Researcher: The target is an Lrp/AsnC family transcriptional regulator from Nitrososphaeria, possibly just one domain of it.

Target sequence: MPVAYLLITCNAGLDEEVLSKLNELPEVVEANRVSFGPYDIIVKVEADTIERFNQTVGFDIKRIPNITSAVTLIKNIEEPA

Starting minibinder: DKFALRLLQELAEEAPPDSPSAIIARVYVQFFKGELTMDEVITEHRKNGEQAKTPFSRAAIMDEAATVQNS

Predicted starting complex, target first:
């Protein structure tokens, strides 16, 4: 099962809007605000397929407005058998 | 902050230990524990990338999923 963790930096004062959008995505299993250096939000993504994983991490999250940067830490990309 | 520490510890323990993700996760965990300074975290990020355009992130090496999306 593809799994990644994202550390997200948002425009000042807009992290609640970004968090709300993240929680709308089905593959985003956890999303919370943090106070951790420059980062505002940590996200955990779990997907059943690489296609869904790339859609969520590469497209759906990236199109959320007010994200200024995202660090993606991939745990694994191997699909279930 | 407890939530972030839990997820970063999980990543550090479950990912392959030589992977960039596990290495960076352990660095973040040490920072949370007060074992590293901000300058040391930046230094460890630099070791995993050549040049940074953002404060903490060697985004070129850690934002790998964004570059894979077209495969």

Modeller: Every structure and outcome here comes from computation, with nothing measured in an assay.

Researcher: What do Y28R and N70Q do to the starting design, our reference?

Modeller: The variant underperforms in silico. Binder Tyr28, in helix 2, touches the target's Leu7, Phe36 and Leu73 and hydrogen-bonds to its Tyr39, while Asn70 in helix 4 has no lasting contact. The variant cannot be placed reliably. Arginine may suit that greasy patch poorly, though neither substitution is isolated.

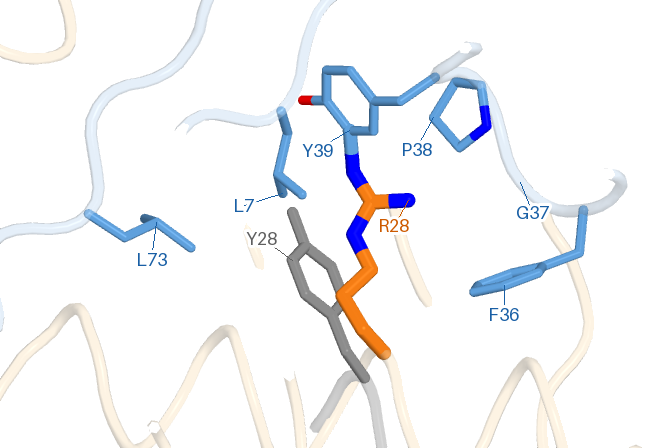
Y28R near target Leu7, Phe36, Tyr39 and Leu73, with the old side chain gray, the new one orange and target residues blue. In every panel, a dashed line is a polar contact in that particular model; a bond that most other predictions lack is treated as absent in the text.

Researcher: What about A65Y?

Modeller: It is predicted to be harmless, with no gain. Neither residue at this helix 4 position engages the target. The binder shifts, and its Phe3 leaves target Glu30 and Ile42 at no apparent cost.

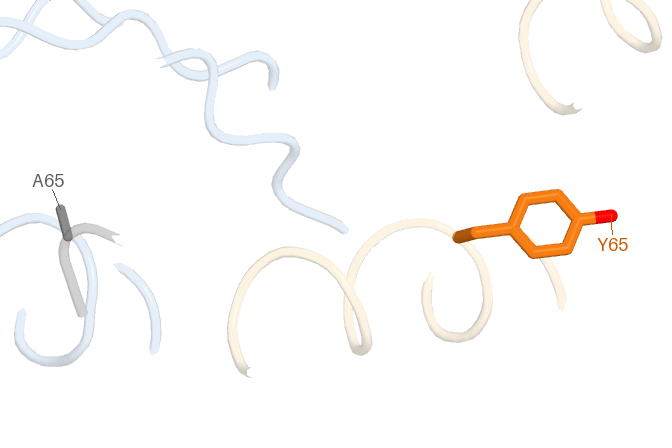
A65Y, with the old binder laid onto the new pose and no target residue close enough to draw.

Researcher: And S21Y?

Modeller: That comes out behind in the prediction. Binder Ser21, in helix 2, lies against target Leu73 and Ile74 and hydrogen-bonds to the Ile74 backbone. Tyrosine may not reproduce that bond, but the binding mode becomes too uncertain to tell.

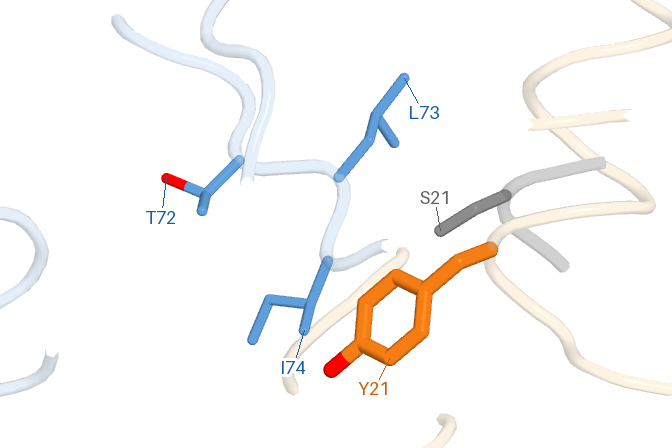
S21Y beside target Thr72, Leu73 and Ile74.

Researcher: How do L11Q, M38F and M62L fare together?

Modeller: They are expected to reduce affinity sharply, and no dependable placement emerges. Binder Leu11 in helix 1 nestles against target Tyr5, Leu73 and Lys75, so polar glutamine is a plausible culprit. However, Met38 in helix 3, touching target Gly37, changes too, as does the noncontacting Met62 in helix 4.

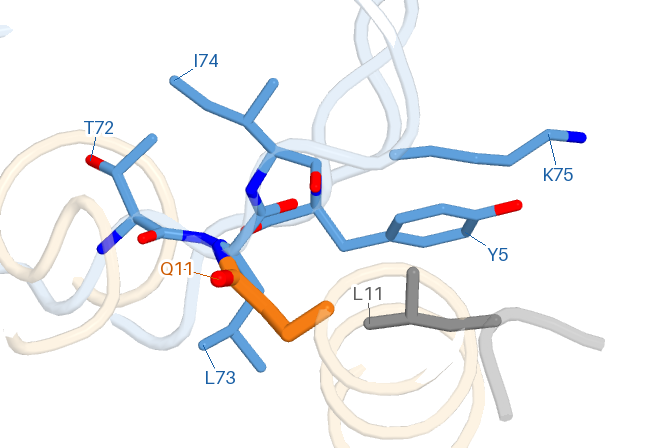
L11Q near target Tyr5, Leu73 and Lys75, with the variant laid onto the earlier pose.

Researcher: What happens with D1E, R6F and L7I?

Modeller: The combination is predicted to be harmful. In the reference, binder Asp1 hydrogen-bonds to the backbone of target Ser35. Along helix 1, Arg6 forms a salt bridge with target Glu30, and Leu7 meets target Tyr5 and Ile42. Phenylalanine cannot keep that bridge, but with the variant's position unresolved, the cause stays open.

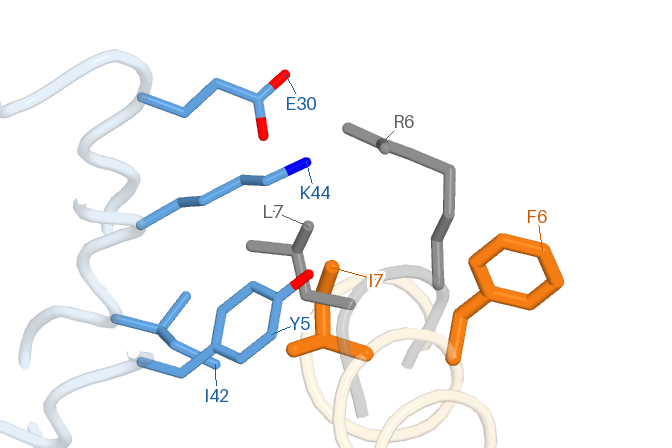
L7I and R6F near target Tyr5, Glu30, Ile42 and Lys44.

Researcher: Does E13K matter?

Modeller: It comes out level in the prediction. Neither charge at this helix 1 position holds on to the target. Binder Phe3 again loses target Glu30 and Ile42, suggesting those contacts are dispensable.

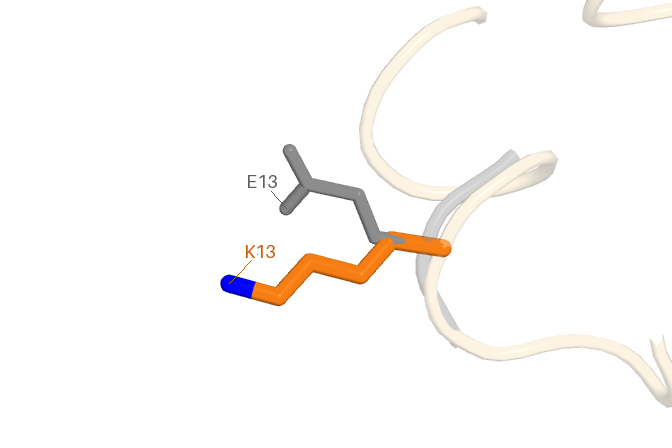
E13K, with no target residue near enough to show.

Researcher: How about D1S, E14Y and Y28D?

Modeller: This variant underperforms in silico and has no trustworthy docking position. It replaces the binder's Ser35 partner, removes the salt bridge from Glu14 in helix 1 to target Lys75, and puts a charge where Tyr28 covers hydrophobic residues. Any of these could contribute.

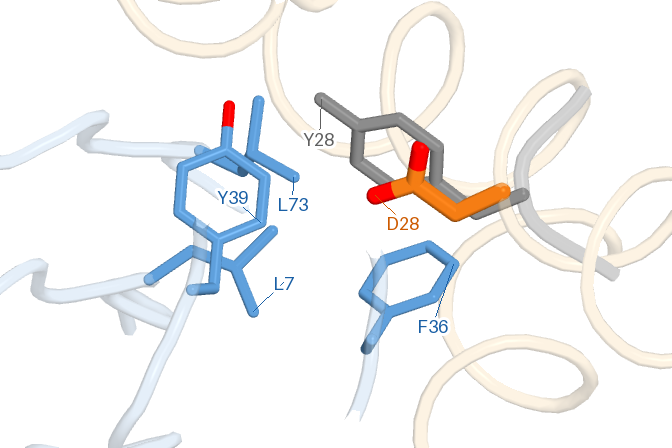
Y28D near target Leu7, Phe36, Tyr39 and Leu73, with the variant laid onto the earlier pose.

Researcher: And E14R, Y28F and M62L?

Modeller: They fall far behind in the prediction, leaving the arrangement uncertain. Binder Arg14 might repel target Lys75, while Phe28 keeps the ring but lacks the hydroxyl that bonds to target Tyr39. Their effects cannot be separated from each other or from M62L.

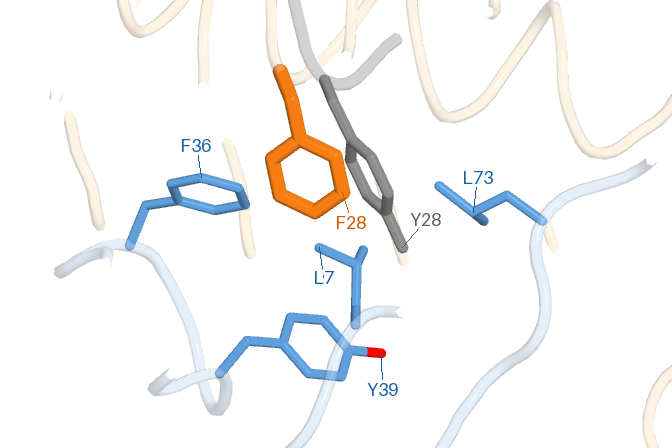
Y28F near target Leu7, Phe36, Tyr39 and Leu73.

Researcher: What of Y28K with Q69E?

Modeller: A large drop in affinity is expected, again without a reliable placement. Binder Gln69 in helix 4 has no persistent target partner, so suspicion falls on trading the Tyr28 ring for a charge. Still, Tyr28 has not been changed alone.

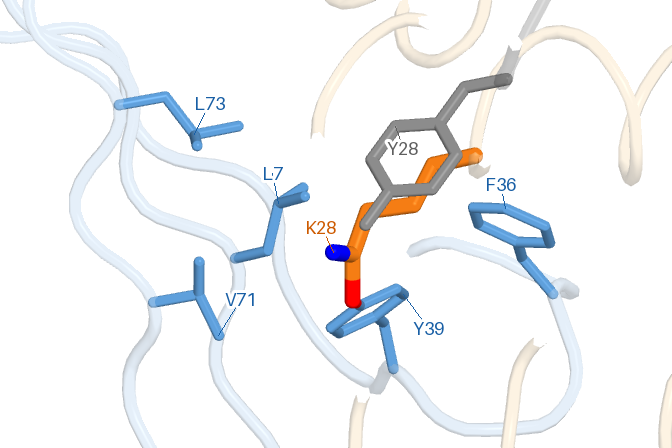
Y28K near target Leu7, Phe36, Tyr39, Val71 and Leu73.

Researcher: What do A4W and M62F bring?

Modeller: The pair is predicted to be neutral. In helix 1, binder Trp4 touches target Val34 and Phe36, where alanine touched Val34 and Ile42, and Phe62 newly reaches target Val71. The binder repositions and loses its hydrogen bond to target Ser35, so gains and losses may cancel.

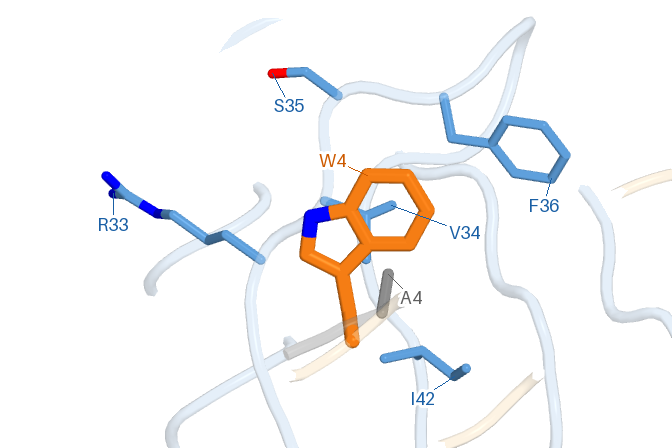
A4W near target Val34, Ser35, Phe36 and Ile42.

Researcher: How does the variant with F3K, E13K and E14D do?

Modeller: It outperforms by a wide margin in silico and becomes the reference. In helix 1, binder Lys3 keeps only Asn32 of phenylalanine's target partners, Glu30, Asn32 and Ile42. Lys13 makes no contact, and the shorter Asp14 retains the bridge to target Lys75.

The binder resettles, bringing its Leu7 to target Glu30, Met38 to target Phe36, and Glu64 in helix 4 into a hydrogen bond with target Tyr39. Its Asp1 and Tyr28 lose their hydrogen bonds, and Tyr28 leaves target Leu7. Since E13K alone was neutral, the gain probably involves F3K, E14D or both.

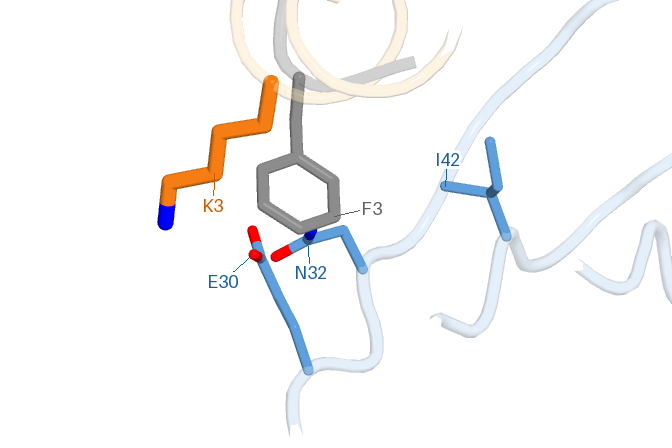
F3K near target Glu30, Asn32 and Ile42.

Researcher: From there, what about R6S, L11I and F32W?

Modeller: They are predicted to be very harmful. Binder Ser6 loses the salt bridge to target Glu30, and Ile11 keeps target Tyr5 and Leu73 but misses Lys75. In helix 2, Trp32 touches target Phe36 as phenylalanine did. A loosened helix 1 could explain the drop, though F32W may share the blame.

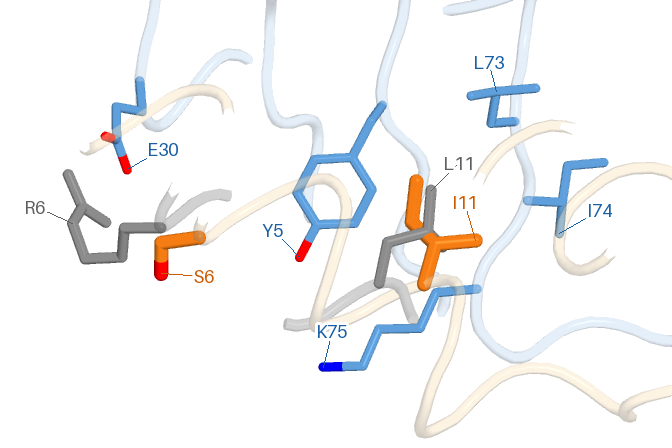
L11I and R6S near target Tyr5, Glu30, Leu73 and Lys75.

Researcher: And F32W by itself?

Modeller: It comes out behind in the prediction. Binder Trp32 here loses touch with target Phe36, and new contacts elsewhere, including binder Leu8 with Phe36, do not compensate. The larger ring may fit less well beside this target loop.

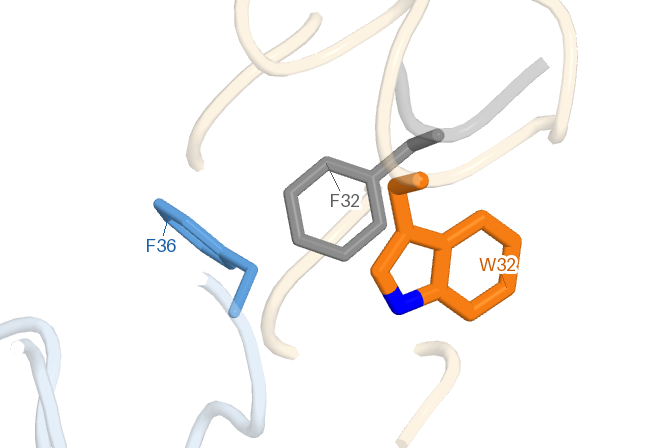
F32W beside target Phe36.

Researcher: What does S21Y do on this reference, alongside T54S?

Modeller: The pair is expected to enhance affinity, and both are carried forward. Binder Ser21 touched target Leu73 and bonded to the Ile74 backbone, whereas tyrosine gives up the bond and spreads across Leu73, Ile74 and Ile77. Loop position 54 contacts nothing either way. The added hydrophobic cover may help, but S21Y alone underperformed in the starting design, so any benefit seems to depend on the shifted pose or on T54S.

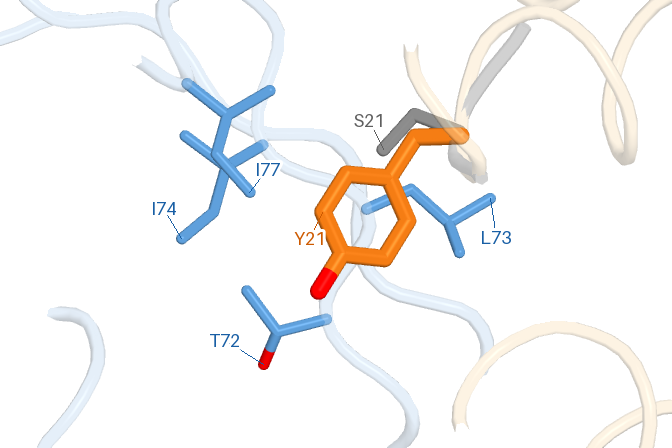
S21Y against target Thr72, Leu73, Ile74 and Ile77.

Researcher: What is the effect of A60F?

Modeller: It is predicted to be helpful and joins the reference. Alanine in helix 4 falls short of the target, while phenylalanine reaches its Leu73. Burying more of that hydrophobic side chain probably outweighs the lost contact between binder Thr67 and target Tyr39.

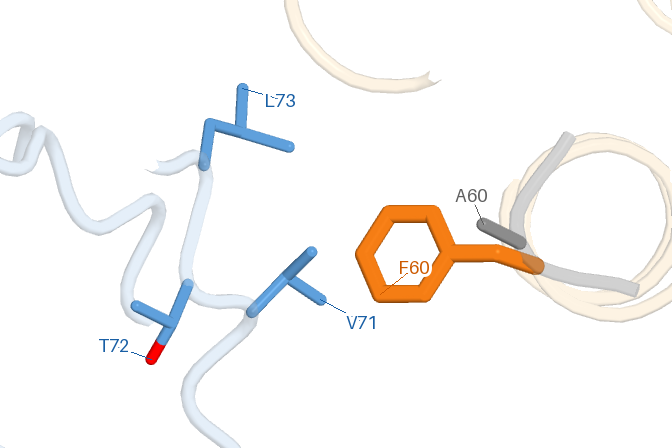
A60F near target Val71, Thr72 and Leu73.

Researcher: How do F32W and E64D combine?

Modeller: They underperform badly in silico. Binder Trp32 touches target Val34 as well as Phe36, so lost contact cannot be tryptophan's general problem. Asp64 keeps the hydrogen bond to target Tyr39 but no longer rests against it. F32W was already unfavorable alone, and the shorter acid may add to that.

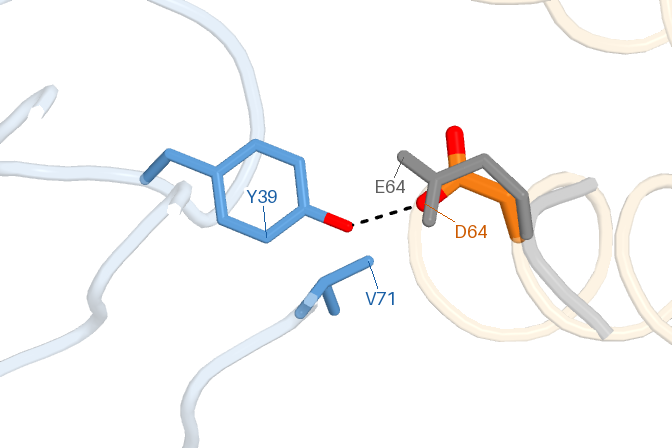
E64D near target Tyr39 and Val71.

Researcher: And Y21F with E64D?

Modeller: That pair is expected to reduce affinity. Binder Phe21 touches target Leu73 and Ile74, just as tyrosine does in the current reference. Asp64 again keeps its bond while losing close packing with target Tyr39. That points to glutamate's extra length, though the missing tyrosine hydroxyl could also matter.

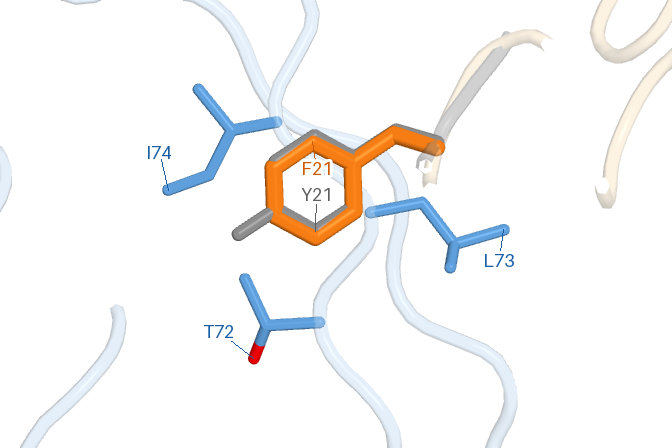
Y21F beside target Thr72, Leu73 and Ile74.

Researcher: What about S71I?

Modeller: The prediction puts it behind. Binder Ser71, at the C-terminus, touches target Pro38, and isoleucine adds target Gly37. These contacts do not explain the decline.

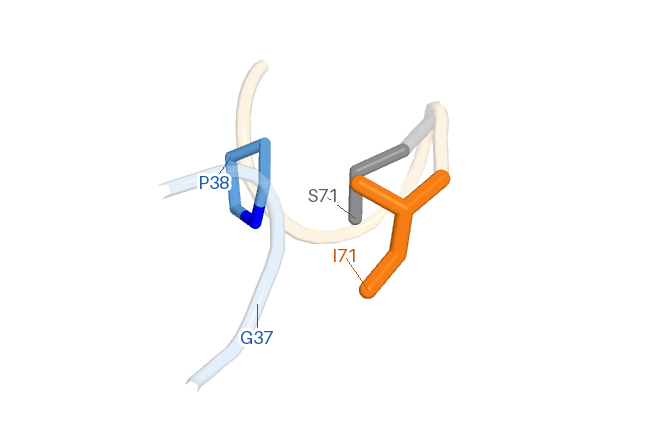
S71I near target Gly37 and Pro38.

Researcher: Which design is best overall, and what does this target want?

Modeller: The best carries F3K, E13K, E14D, S21Y, T54S and A60F. It comes out far ahead of the start in the prediction, with a confidently modelled interface.

Final sequence: DKKALRLLQELAKDAPPDSPYAIIARVYVQFFKGELTMDEVITEHRKNGEQAKSPFSRAFIMDEAATVQNS

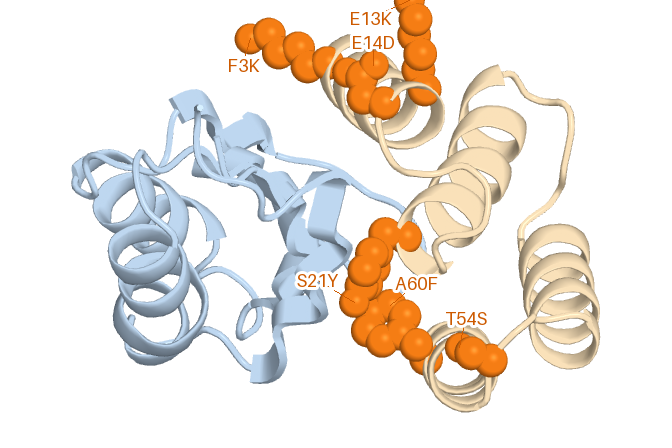
The final complex, with the target pale blue, the binder pale orange and side chains that differ from the start as orange spheres.

Modeller: The predictions favor hydrophobic cover over the target's strands. Binder Leu7, Leu8 and Leu11 lie over target Tyr5 and Ile42, while Leu11, Tyr21, Ile24 and Phe60 surround target Leu73. Around the target's loop residue Phe36, they favor the binder's aromatic Tyr28, Phe31 and Phe32, together with Met38.

Complementary polar groups complete the modelled interface: binder Arg6 with target Glu30, Glu10 with target Lys44 and Tyr5, Asp14 with target Lys75, and Glu64 with target Tyr39. Binder position 3, beside target Asn32, does not need a ring.

The predictions disfavor tryptophan at binder position 32 and isoleucine at 71. Less certainly, since these changes came only in combinations, they argue against a charge at 28, replacing Leu11, breaking the salt bridges at 6 and 14, or shortening Glu64.